Mutations in a minibinder against the doublecortin domain of oxygen-regulated protein 1

The target is the doublecortin domain of human oxygen-regulated protein 1.

Target sequence: RSLVVFRNGDPKTRRAVLLSRRVTQSFEAFLQHLTEVMQRPVVKLYATDGRRVPSLQAVILSSGAVVAAGREPFKPGNYD

Starting binder: NFEGVDMDKILKELSEIVEKESPLLRRLGRALIKFIRDNSKLIKQGEKVTKKADGLTFTAYIKERLMTLMATVTNKKGETLVAAMAAN

In silico complex, binder last:
């Protein structure tokens, strides 16, 4: 499974993340890793349409894209 | 102790993922997999391994508490082009 991670408010900033099927880390640990990958605090995830993605299970079940955000609200954009 | 991490199985799974990607991502993913494979012994000993080649920086380590392989390819600006998280 591969995942595209966008920076909230900046659809041009995208990162590819390859996930094995058996990644069992906590959601908090995943967000900390994304903080390193994005070089910016990541404390929540959104789907590209702005729905909250609240768990690692929801990330794993997704079809491939999330928007990484800090404390700010979701910023609509062309996350493509 | 990282003997519970089956690097061969992890690399096979990552390869399956990478081969389905676009040509650029596939090239970067293959390079990352080769880097992990070439340094698997050191990584399993608990080292964080870094290599620079062709303007790219490759890094890989096992996150001890979670027994999870973490690996990245970054450009000269420090931007992550590809990351991998893998466990078994």
């Amino acid at each position: 499974r591969s995942l595209v991670v966008f920076r909230n408010g900046d659809p041009k900033t995208r990162r590819a993340v390859l996930l094995s099927r058996r990644v069992t880390q906590s959601f908090e640990a995943f967000l900390q890793h994304l903080t390193e990958v994005m070089q910016r605090p990541v404390v929540k995830l959104y789907a590209t349409d702005g729905r909250r993605v609240p768990s690692l299970q929801a990330v794993i079940l997704s079809s491939g894209a999330v928007v990484a955000a800090g404390r700010e609200p979701f910023k609509p954009g062309n996350y493509d | 102790n990282f003997e519970g991490v089956d690097m061969d199985k992890i690399l096979k799974e990552l390869s399956e993922i990478v081969e389905k990607e676009s040509p650029l991502l596939r090239r970067l993913g293959r390079a990352l997999i080769k880097f992990i494979r070439d340094n698997s012994k050191l990584i399993k000993q608990g080292e964080k391994v870094t290599k620079k080649a062709d303007g790219l920086t490759f890094t890989a380590y096992i996150k001890e508490r979670l027994m999870t392989l973490m690996a990245t390819v970054t450009n000269k600006k420090g931007e992550t082009l590809v990351a991998a998280m893998a466990a078994n």

All structures and binding effects here are computed estimates, and none has been tested by experiment.

Step 1 makes Asn88Arg at the binder's C-terminus, and predicted affinity is probably reduced. Asn88 only grazes target Arg22, whereas Arg88 hydrogen-bonds to it through the backbone. Bringing two positive side chains together may outweigh that bond. The starting binder remains the template, the best design so far.

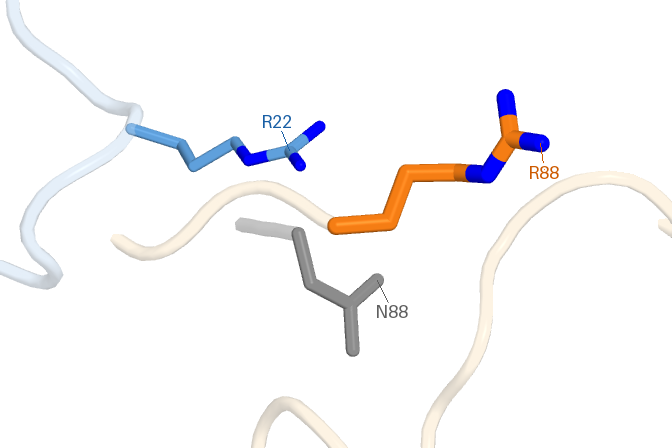
Asn88Arg beside target Arg22, with the old side chain gray, the new one orange and the target's residues blue. Throughout, dashed lines are the polar contacts of just the one model drawn; the discussion ignores those that don't recur across predictions.

In step 2, the binder bearing Ile17Gln/Ala87Ile is predicted to engage the target far less tightly than the template does. In helix 1, Ile17 rests against target Arg1 and Ser2, while Gln17 hydrogen-bonds to the backbone of Arg1 and Leu19. Loop residue 87 trades a backbone bond to target Ser20 for contact with Arg22 through Gln25, and binder Glu13 leaves target Ser20 and Arg21 to pair with Arg22. Either mutation could be responsible, and neither is kept.

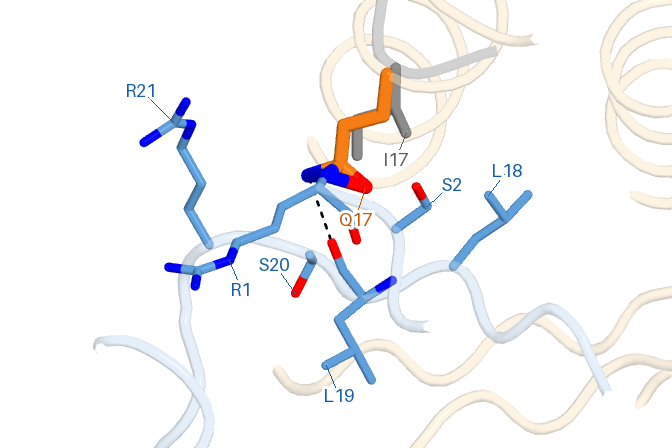
Ile17Gln near target Arg1, Ser2 and Leu18 through Arg21.

Step 3 sets Tyr61Lys/Lys63Ser, in strand 2, against the template: the two are predicted to bind about the same. Lys61 turns a faint contact with target Glu36 into a salt bridge, and Ser63 gives up a marginal one with target Ala29. The new charge pair brings no evident net gain, so the template stays.

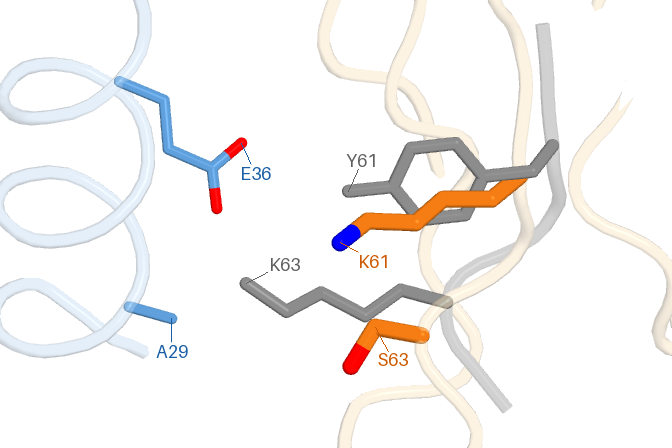
Tyr61Lys/Lys63Ser with target Ala29 and Glu36.

For step 4, the mutations are Val82Thr/Ala84Val in strand 4, and the computed call is improved binding. Val82 leaned on target Leu18, which Ala84 hardly reached. The pose now shifts: Thr82 pairs its backbone with target Ala16 and Leu18, and Val84 with Leu18 and Ser20, roles that binder residues 83 and 85 held at the start. Thr82 also meets target Val37, while Val84 nestles against Leu19, Val23 and His33. Both new residues are β-branched and favor strands, which may suit this register. The pair enters the template.

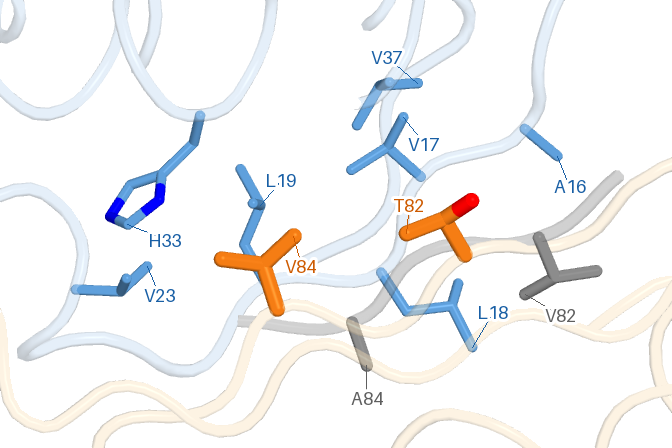
Val82Thr/Ala84Val against target Ala16 through Leu19, Val23, His33 and Val37.

On the prediction for step 5, Lys63Val/Met70Ile would make binding slightly stronger. In the shifted pose, Lys63 has a salt bridge to target Glu36 and a hydrogen bond to His33. Val63 simply lies against Glu36, as strand 3 residue 70 does before and after. Binder Arg65 now supplies the salt bridge and Thr68 the hydrogen bond, which may cover the loss. Both mutations are carried forward.

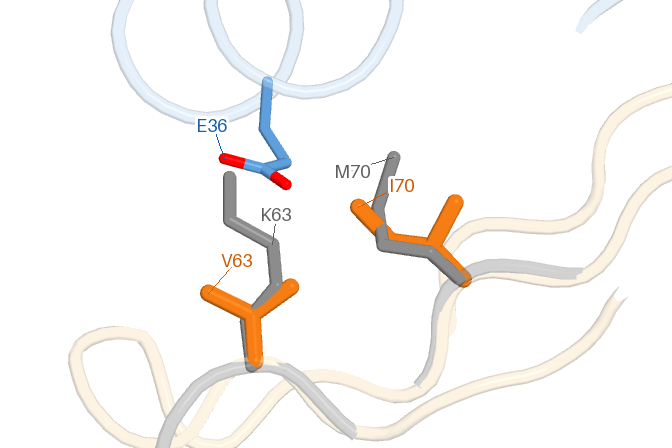
Lys63Val/Met70Ile by target Glu36, with the old binder laid onto the new pose.

After Glu21Asn in step 6, predicted affinity is about unchanged. Binder Glu21, in a loop, hydrogen-bonds to both the backbone and side chain of target Ser2 and touches Leu18. Asn21 retains just the bond to the side chain, suggesting that a negative charge is not essential here. The template keeps Glu21.

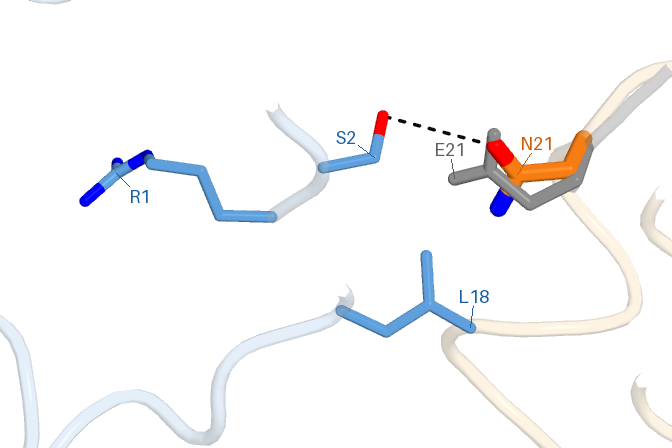
Glu21Asn with target Arg1, Ser2 and Leu18.

With Val63Arg/Ala83Phe, the step 7 binder is expected to hold the target less tightly than the template does. Arg63 adds a salt bridge to target Glu36 and a hydrogen bond to His33, and Phe83 leans on target Leu18, which alanine scarcely reached. However, binder Arg65 loses its own bridge to Glu36, so the new arginine may merely displace a neighbor. The two mutations' effects cannot be separated, and both are dropped.

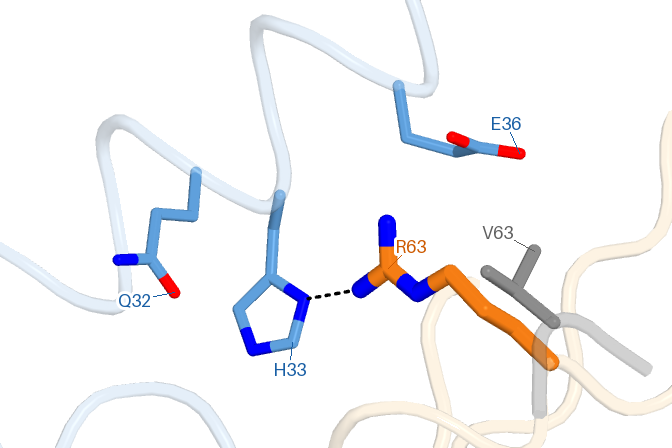
Val63Arg near target Gln32, His33 and Glu36.

Step 8 compares Thr68Val/Val84Ile with the template, and modelled binding is about equal. Val68 stays against target His33 but lacks the hydroxyl that bonded to it. Ile84 preserves the strand pairing and extends its hydrophobic contacts to target Val17 and Val37. A loss and a gain may cancel, and neither mutation is adopted.

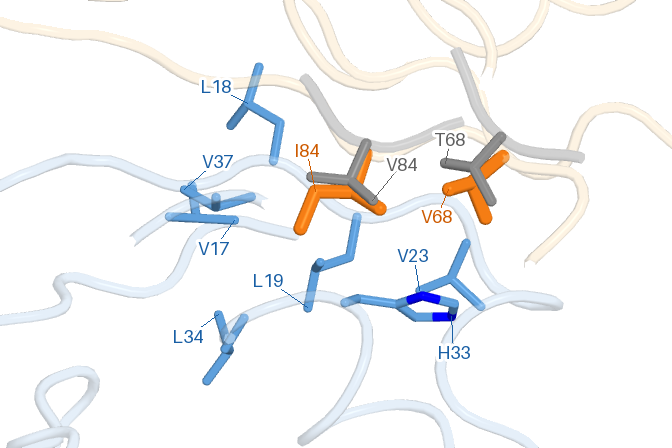
Thr68Val/Val84Ile among target residues including Val17, Leu19, His33 and Val37.

Step 9 brings Thr80Leu, and the call is a large drop in predicted binding. Thr80, in strand 4, lies against target Arg15 and pairs its backbone with Ala16. Leu80 bonds to Arg15 instead, the pose shifts, and binder Arg65 loses its salt bridge to target Glu36. The small, β-branched threonine may be what keeps this end of the strand aligned, and it is retained.

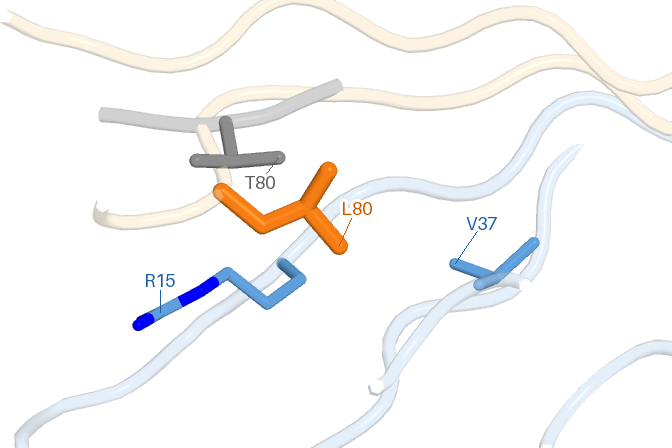
Thr80Leu near target Arg15 and Val37, with the old binder superimposed on the new pose.

As modelled in step 10, Glu21Tyr would probably weaken binding. Tyr21 still touches target Ser2 and Leu18 and bonds to the serine side chain, but not to its backbone. Asparagine lost that bond without a clear cost, so the ring's bulk is a likelier cause: binder Glu13 and Leu25 also lose contact with target Ser20 and Ala16, respectively. The template stands.

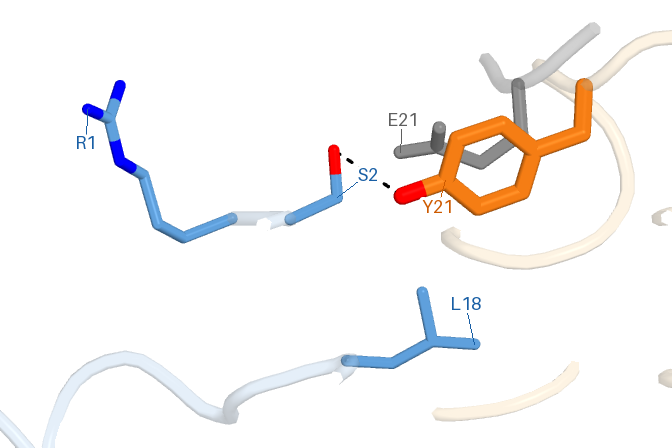
Glu21Tyr with target Arg1, Ser2 and Leu18.

Following Val63Thr/Val84Ile in step 11, computed affinity is reduced. Ile84 makes the same wider contacts as in step 8, but Thr63 gives up valine's steady contact with target Glu36, and binder Arg65 loses its salt bridge there. This points toward position 63, although neither mutation is tested alone. Both are set aside.

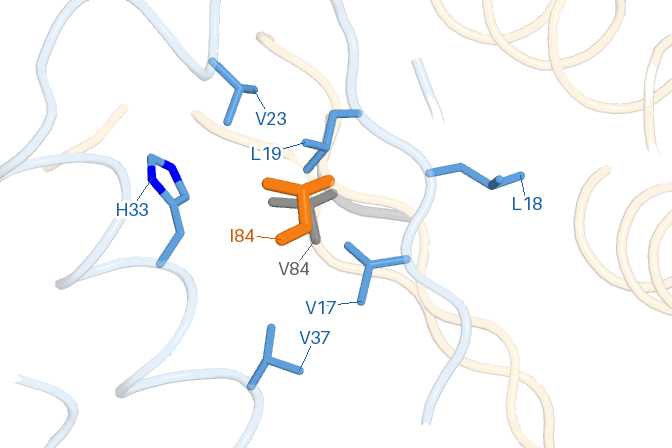
Val84Ile against target Val17 through Leu19, Val23, His33 and Val37.

In step 12, the binder carrying Ile17Lys is predicted to grip the target more tightly than the template does. Ile17 in this pose touches only target Leu18. Lys17 lies along Leu18 and Leu19 and hydrogen-bonds to the Leu19 backbone. Its long carbon chain seems to preserve the nonpolar contact while delivering an amine to the backbone carbonyl. Lys17 joins the template.

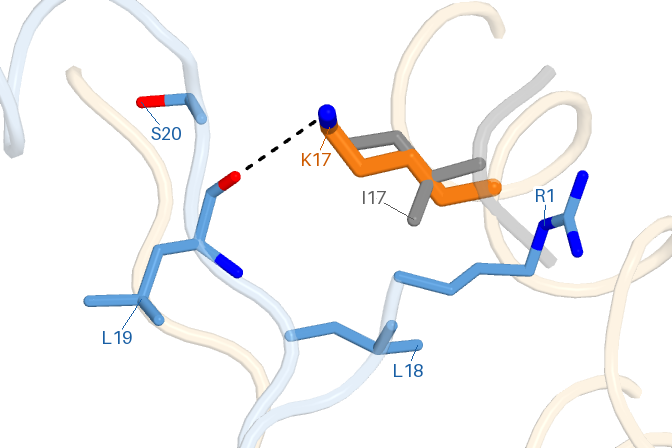
Ile17Lys beside target Arg1, Leu18, Leu19 and Ser20.

Step 13 weighs Thr80Met against the new template, and the variant is predicted to bind far more weakly. Where Thr80 held target Arg15 and Ala16, the methionine variant cannot be placed reliably, so its contacts offer no explanation. As with leucine, a larger side chain without β-branching appears to fit poorly. Thr80 stays.

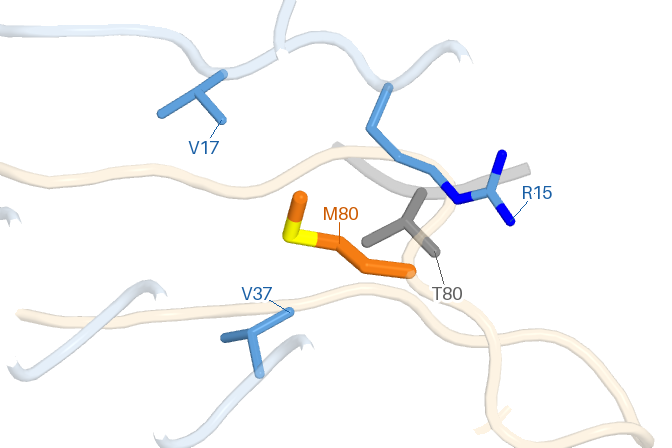
Thr80Met near target Arg15, Val17 and Val37, with the old binder laid onto the new pose.

For Glu21Asp/Leu81Ser in step 14, the computed verdict is greatly weakened binding. In the template, Glu21 bonds to target Ser2, and Leu81 covers target Ala16 and Leu18. The variant has no dependable pose. Aspartate's shorter reach or the loss of leucine's hydrophobic surface could each be the cause, and neither mutation is kept.

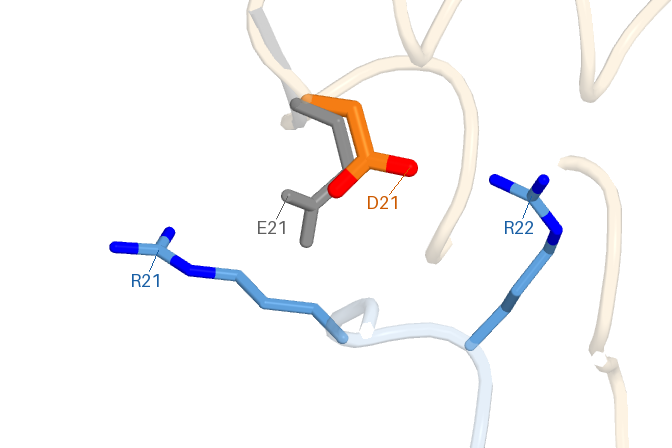
Glu21Asp with target Arg21 and Arg22, the old binder overlaid on the new pose.

By the step 15 prediction, Leu66Thr/Ala83Met would make binding weaker. Loop residue Leu66 touches target Gln32 and His33, while Thr66 reaches only His33. Met83 gains contact with target Leu18, but binder Lys17 loses both that residue and its bond to Leu19, perhaps through crowding. Neither mutation is isolated, and the template is unchanged.

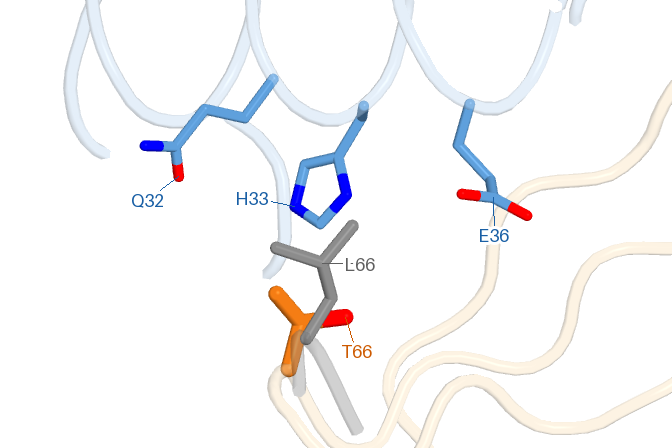
Leu66Thr by target Gln32, His33 and Glu36.

The best design carries Ile17Lys/Lys63Val/Met70Ile/Val82Thr/Ala84Val. It is predicted to bind far better than the starting binder, with a confidently modelled interface.

Final binder: NFEGVDMDKILKELSEKVEKESPLLRRLGRALIKFIRDNSKLIKQGEKVTKKADGLTFTAYIVERLMTLIATVTNKKGETLTAVMAAN

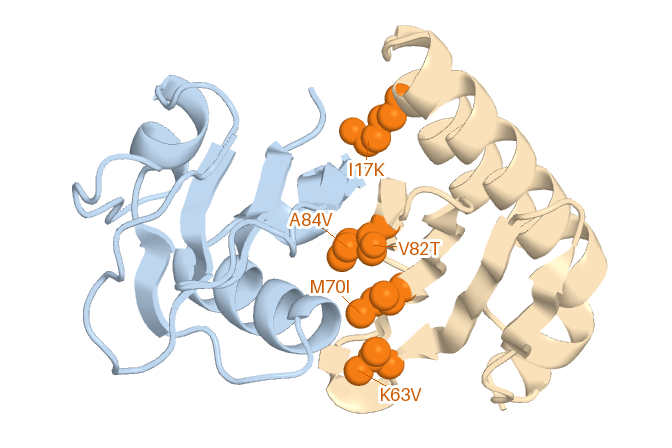
The whole final complex, with the target pale blue, the binder pale orange and side chains that differ from the start as orange spheres.

The predictions favor a binder strand that pairs with the backbone of target Ala16, Leu18 and Ser20 through compact, β-branched residues: threonine at binder positions 80 and 82, and valine, or perhaps isoleucine, at 84. Around target Leu18, they favor a lysine at binder position 17 that also reaches the Leu19 backbone, with binder Leu81 providing nonpolar cover. Glutamate or asparagine at binder position 21 serves target Ser2. Facing target His33 and Glu36, the favored design combines nonpolar Val63, Leu66 and Ile70 with polar bonds from Thr68 and Arg65.

The clearest things to avoid are leucine and methionine at binder position 80, and tyrosine at 21 and arginine at 88 are probably unfavorable too. Bulky residues at 83, arginine or threonine at 63, Ile17Gln/Ala87Ile and Glu21Asp/Leu81Ser all accompany weaker predicted binding, though that evidence comes only from paired mutations.